A binder for this site has to cover a patch of aromatic and aliphatic side chains, spread over strands and loops, while accommodating the arginines that lie among them. Burying nonpolar surface is generally favorable, but only if the shapes match and nearby charges keep either water or a partner. The target is a DUF1579 domain-containing protein from Sphingomonadales.

Target sequence: MPLPNMSGVRDFDFLHGKWRVTHHTLKGRLVGATQWEVAEGIDIVRPAFRGWGNSGRFMRLIDGEPYEGMPIRLYNPRDARWRIYWLDTLDQRMEPPLVGGFKDGKGLFYGEDQLRGKAIKTRFTWSKITSNTARWDQSFSDDSGKNWELNSVMDFRRDNSLPDNPVFPLPA

The starting design is a helical minibinder of 65 residues: MSRRRRRRLIRLEEEAEESMEGQPESVREAARDFFEAILNNGFDDRDLELAAIFVAAAKRSREQQ

Modelled complex:
């Protein structure tokens, strides 16, 4: 009888807590865009599911309007992989989940989605992880993973002085 | 309260599966994995709230297709 593989269950522990986030986004996805925009946000990440996962509350302004995303991350010991579900409670749309894990201090996750009616592949990476920093990025492919366009980067900086339940306008 | 909590999670899973009718099998499988992981790993009332939010998002995604 195979035993569950628990080796990855702590891989997201670094992300628990309160973070300021610098968010760089490409102005156009899979259209050859070269211009980026930058905004500041926060993310509050709490353990959930009896320690087998977590949830986040990512908050920023998009075009001057409040945006809130809620990633939910769950470890499954049967395949030793994490699943990342991104919920957008303001738009109330569930994005398709990404599946992956960590190796040598870096996270790599893949998923599938649609963009303008066309099938795409999605990729998250987690890198530059220390006790007080992390980086997340997102890339899309419209050619089955042959070429990837980076379109979003979040640079996380831990800030324990942030409120547990922030509201807009976000603390300076 | 564990039997009532477990029954509620099972109902939420059924709602999510119904709401994801017509989605690709990979997406439907990922939703089933979500509920199986929660059920097998243990959960509290806050986790049930997260699952309910998941189901609400799934219902709205179907309505927008």

All structures and binding effects here come from computational prediction, and none is measured. Each mutant is compared with its parent, the best design so far. Changed residues belong to the binder, and the partners they touch belong to the target.

## Mutant 1: S61K

S61, in helix 3, hydrogen-bonds to the backbone of target M94. Lysine here is predicted to diminish binding. K61 keeps that bond, lies against R93 and forms a salt bridge with E95, but binder D33 loses its bridge to target R83. The local gain may not repay the loss elsewhere.

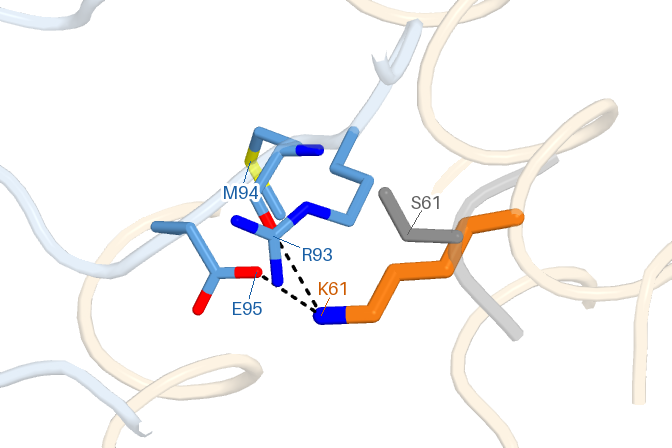
S61K beside target R93, M94 and E95, with the old side chain gray, the new one orange and target residues blue. Here and below, any dashes link polar atoms that lie close in one sampled model; the description keeps to bonds found in a majority of the models.

## Mutant 2: R60F and Q64A

Toward the end of helix 3, R60 rests against target Q92, while Q64 grazes D91 and R93. The predicted loss is large. No reliable bound arrangement emerges, so contacts cannot tell us why, or which change is responsible.

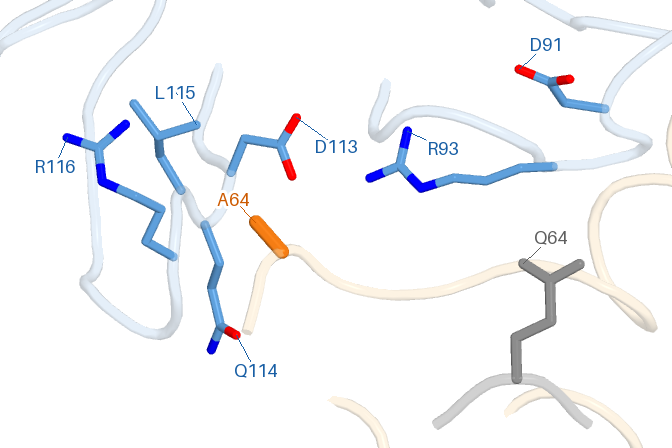
Q64A laid onto the parent's pose, near target D91 and R93.

## Mutant 3: D33E and L50I

D33 in helix 2 forms the salt bridge with target R83, and L50 in helix 3 touches F49, S55 and M70. This mutant is expected to be a stronger binder and becomes the parent. E33 keeps the bridge, and I50 meets F49 and I72, although binder F34 and S61 lose their hydrogen bonds. The longer acid may reach R83 more easily, or isoleucine's branching may suit the nonpolar patch better.

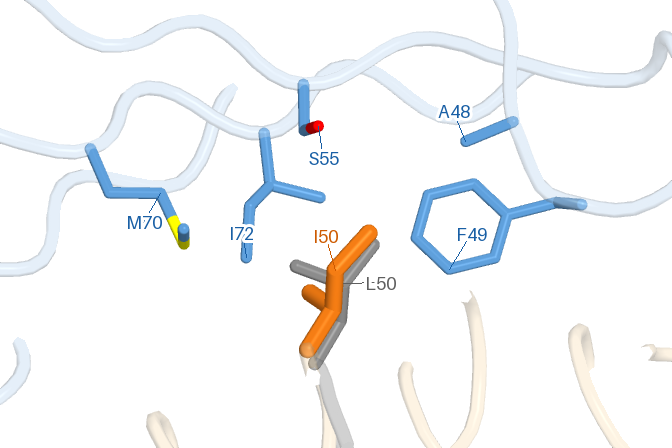
L50I among target F49, S55, M70 and I72.

## Mutant 4: A30S and F34N

In helix 2, A30 touches target P97 and hydrogen-bonds through its backbone to Y85, while F34 covers I72, L74 and Y85. The predicted effect is strongly negative, and the binder cannot be placed with confidence. Trading a phenyl ring for a small amide plausibly leaves the nonpolar patch uncovered, though serine may contribute.

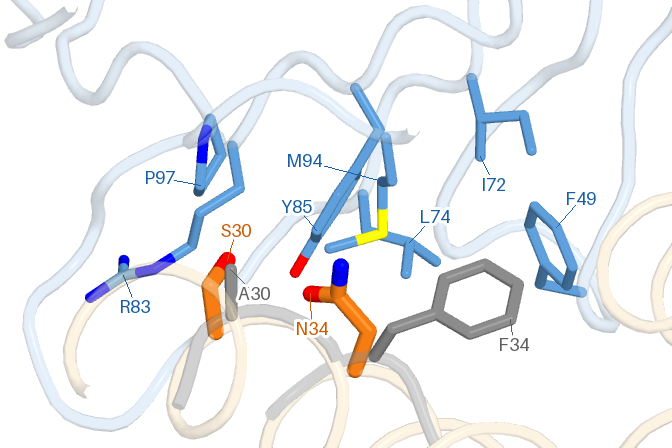
F34N and A30S laid onto the parent's pose, with target I72, L74, Y85 and P97.

## Mutant 5: A30V and F34W

The same residues, A30 by target Y85 and P97 and F34 over I72, L74 and Y85, now grow larger. A much weaker binder is expected. V30 touches R83, W34 retains only L74, and binder E33 exchanges its salt bridge for a hydrogen bond to N76. The added bulk seems to push helix 2 away from Y85.

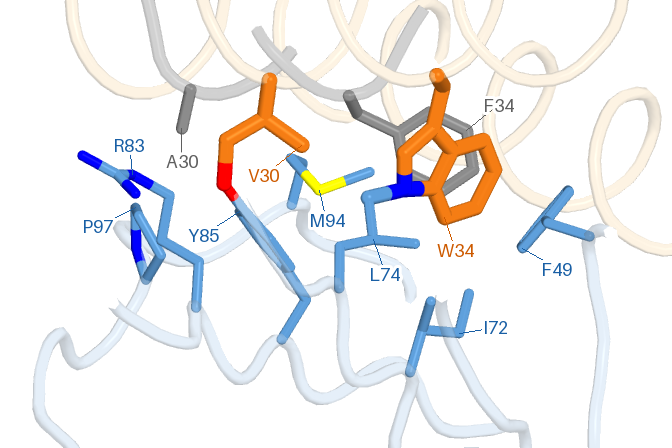
F34W and A30V with target L74, R83, Y85 and P97.

## Mutant 6: E33I and F34Y

E33 pairs with target R83, next to F34 on I72, L74 and Y85. Together these changes are predicted to diminish binding sharply. I33 touches N76 and R83 but offers no charge, and Y34 meets F49 and L74, leaving I72 and Y85. Either the missing bridge or the need to accommodate a hydroxyl could be costly.

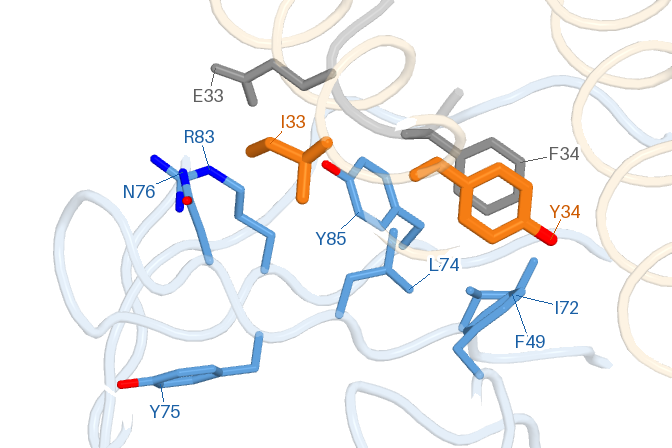
F34Y and E33I with target F49, L74, N76 and R83.

## Mutant 7: E36M and R46L

E36 in helix 2 brushes target R78. Binder R46, in helix 3, lies against the target's own R46, putting like charges together. The result is a predicted loss. M36 finds no steady partner, and L46 only grazes P47. Any relief from repulsion may be outweighed by lost packing or by removing an acid near R78.

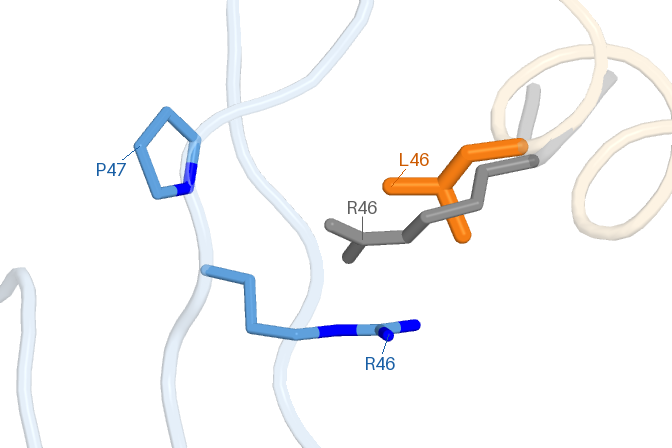
Binder change R46L beside target R46 and P47.

## Mutant 8: A31M and Q64R

Neither A31 in helix 2 nor Q64 in helix 3 has a lasting target contact in the parent. The mutant is expected to be a weaker binder. M31 reaches M94 and R64 remains unengaged, so the contacts do not explain the decline.

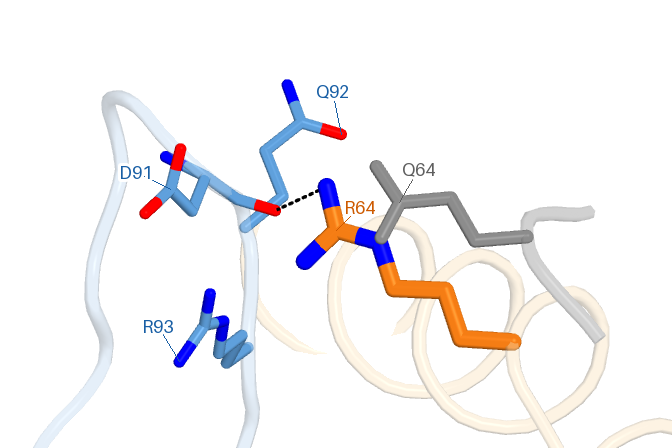
Q64R near target D91, Q92 and R93.

## Mutant 9: A37T

A37, in helix 2, only just reaches target L74. Threonine is predicted to boost binding, and the change is carried forward. T37 now sits against L74, and binder I50 gains contact with M70. This single change can take the credit, probably because a modestly larger side chain fills a gap.

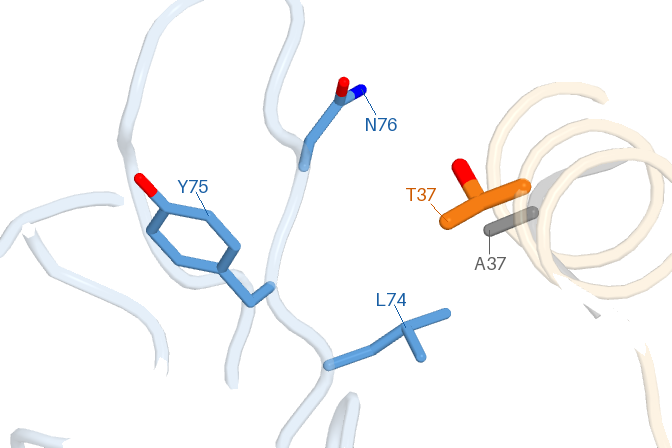
A37T beside target L74, Y75 and N76.

## Mutant 10: A30S and A57G

A30 rests on target P97, and A57 in helix 3 lightly touches L87 and M94. A large predicted loss follows. Contacts change little, with S30 still on P97 and G57 grazing M94. Serine and glycine both favor helices less than alanine does, so the cost may lie in the binder's fold.

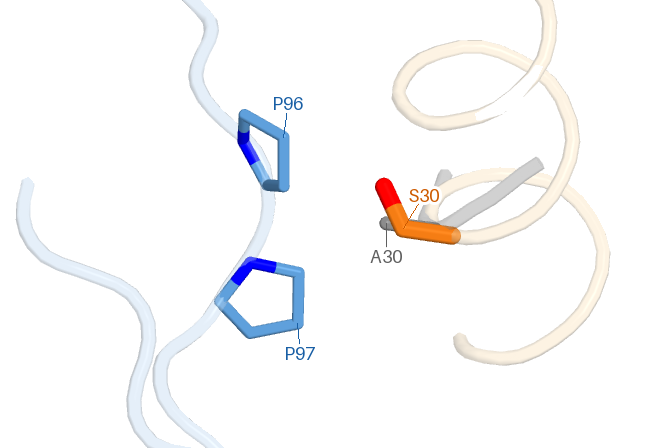
A30S beside target P96 and P97.

## Mutant 11: D44S

D44 lies in a binder loop, in marginal contact with target R50. The predicted effect of serine is strongly negative. S44 touches R50 just as lightly, so contacts alone give no explanation. Aspartate may supply longer-range attraction to the arginine or help organize the loop.

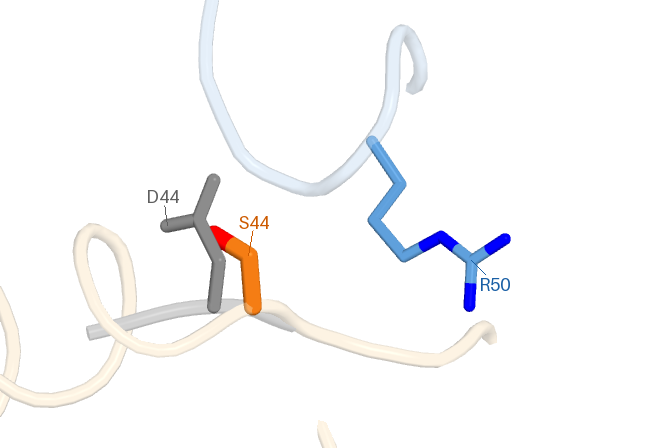
D44S near target R50.

## Mutant 12: E33F

E33 lies along target R83 and forms a salt bridge with it. Phenylalanine is expected to make a weaker binder. The ring touches L74, N76 and R83, and binder F34 gains F49, but the bridge is gone. Charge pairing appears to be worth more here than broader packing.

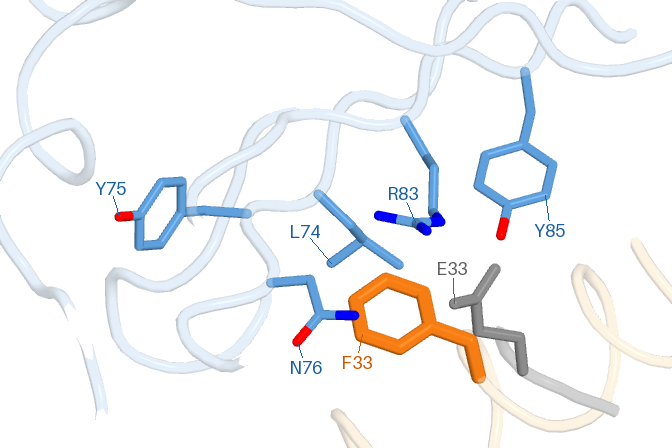
E33F with target L74, N76 and R83.

## Mutant 13: M20Y and I38V

M20 in helix 1 skims target M94, and I38 in helix 2 leans on F49. The pair is predicted to diminish binding greatly. Y20 settles against M94 and V38 still meets F49, leaving no obvious cause. Crowding by tyrosine and looser packing by valine are both possible.

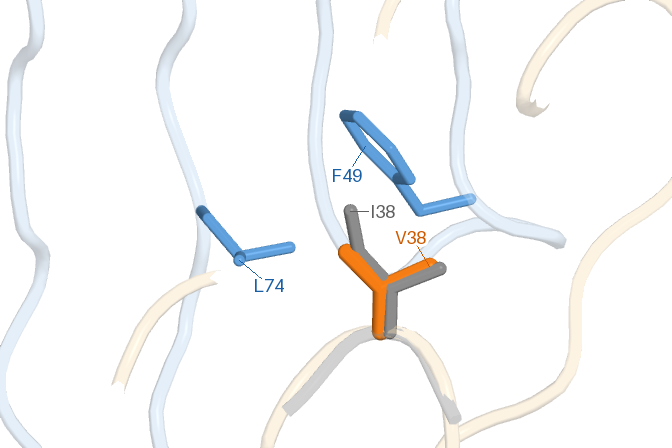
I38V beside target F49 and L74.

## Mutant 14: V27R and A30V

V27 and A30, in helix 2, sit against target P96 and P97, respectively. The predicted effect is negative. R27 leaves P96 and only brushes M94, while V30 touches Y85 and P97. A flexible, charged side chain may cover proline poorly, and valine may crowd the helix's approach.

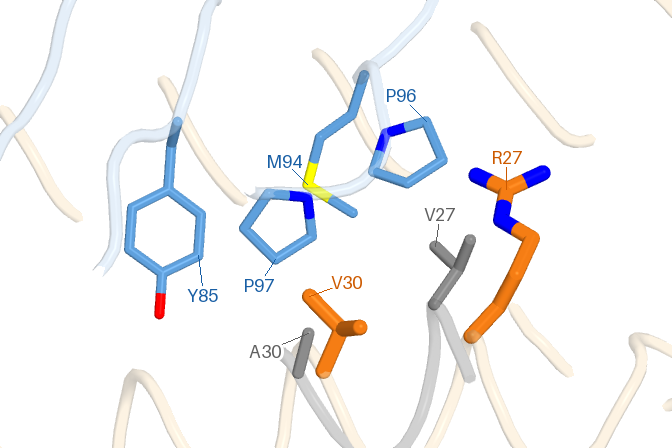
A30V and V27R with target Y85, M94, P96 and P97.

## Mutant 15: A30G and F54Y

A30 touches target P97, and F54 in helix 3 lies against Y85, L87 and M94. This pair brings a predicted gain, and both changes are kept. Y54 retains the ring's partners. The backbones of binder G30 and F34 hydrogen-bond to Y85, F34 adds F49, and binder S26 meets P96. Removing a methyl group may let helix 2 settle closer, although the contribution of Y54 cannot be separated out.

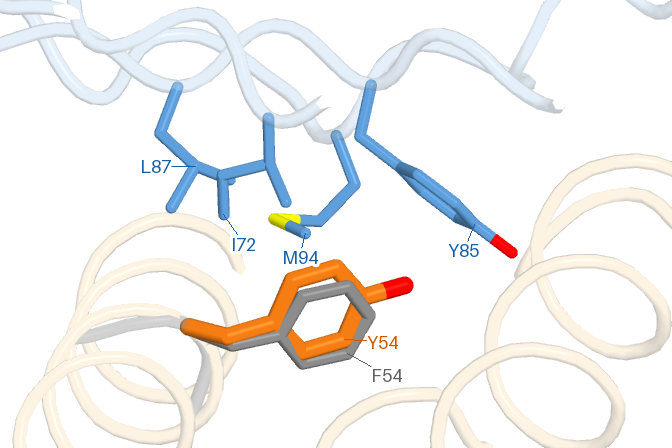
F54Y among target I72, Y85, L87 and M94.

## Mutant 16: F34I and N40D

F34 now contacts target F49, I72 and Y85, while N40, later in helix 2, grazes R78. The mutant is expected to be a far weaker binder, and its placement on the target is uncertain. Isoleucine probably cannot span the surface that the ring covers, though D40 may share the blame.

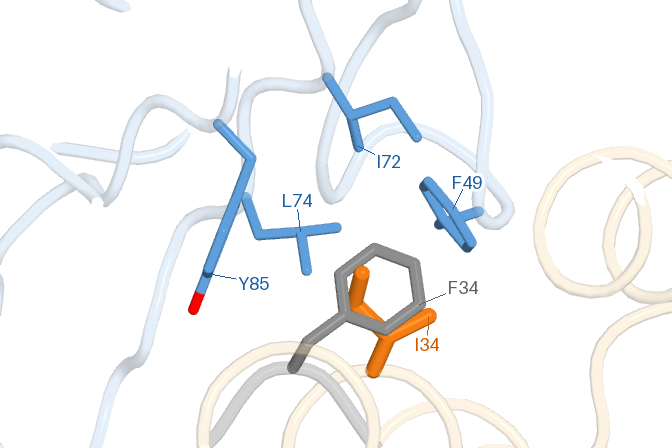
F34I with target F49, I72, L74 and Y85.

## Mutant 17: T37L and I38W

Both T37 and I38 touch target L74, and I38 also meets F49. Enlarging them gives a predicted loss. L37 contacts F49 and N76, W38 keeps only L74, and binder F34, D47 and I50 all lose their packing against F49. The larger side chains appear to disrupt their neighbors' fit.

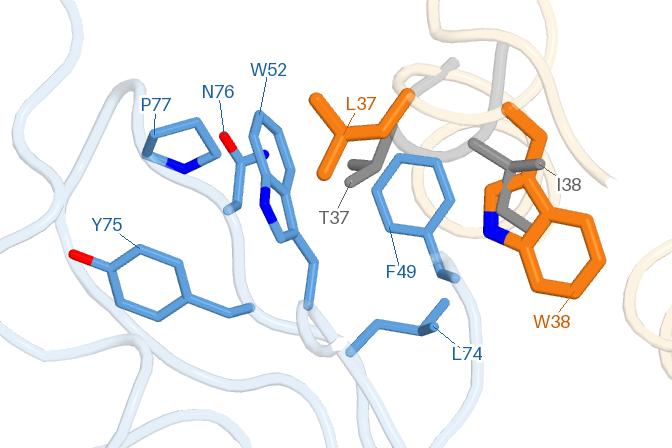
T37L and I38W with target F49, L74 and N76.

## Mutant 18: N40R and R60A

N40 makes glancing contact with target R78, as R60 does with D88. The predicted effect is about neutral, and the parent is retained. R40 lies against R78 despite their like charges, and A60 has no steady partner. Packing and repulsion may cancel, or these peripheral contacts may matter little.

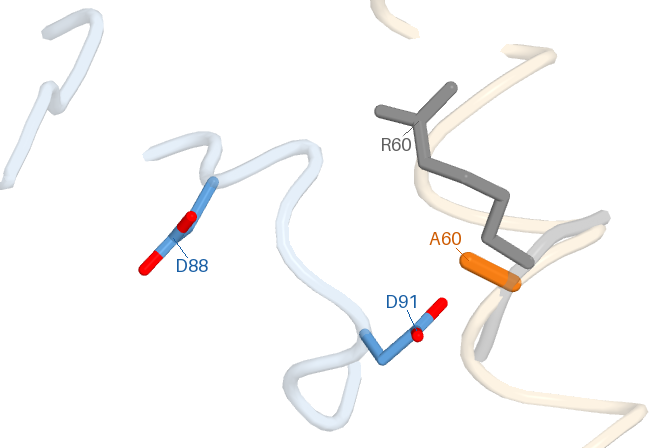
R60A near target D88 and D91.

## What the predictions favor

The best design is mutant 15, which carries A30G, D33E, A37T, L50I and F54Y. Its interface is modelled with confidence, and it is expected to be a much stronger binder than the starting design.

Final sequence: MSRRRRRRLIRLEEEAEESMEGQPESVREGAREFFETILNNGFDDRDLEIAAIYVAAAKRSREQQ

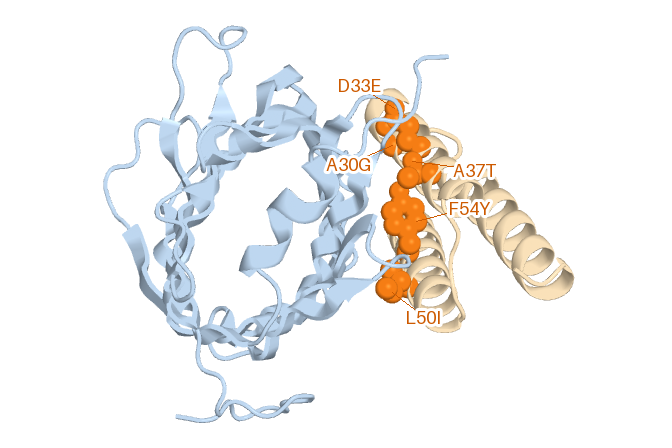
The final complex, with the target pale blue, the binder pale orange and side chains that differ from the start as orange spheres.

The predictions favor a closely fitted, largely nonpolar face built from helices 2 and 3. Binder F34 spans target F49, I72 and Y85, and every mutant replacing it shows a large predicted loss, though always with a second change. Around it, medium-sized branched residues fit well: T37 and I38 on target L74, and I50 on F49, M70 and I72. An aromatic ring at binder position 54 covers Y85, L87 and M94. Glycine at 30, favored together with Y54, accompanies backbone hydrogen bonding to Y85, while V27 covers P96.

Among charged positions, the predictions favor an acid at binder 33 to pair with target R83, and aspartate at 44 near target R50. They argue against removing those acids and, less directly, against adding bulk at 30, putting large residues at 37 and 38, or buying peripheral contacts at the expense of the central packing and the R83 salt bridge.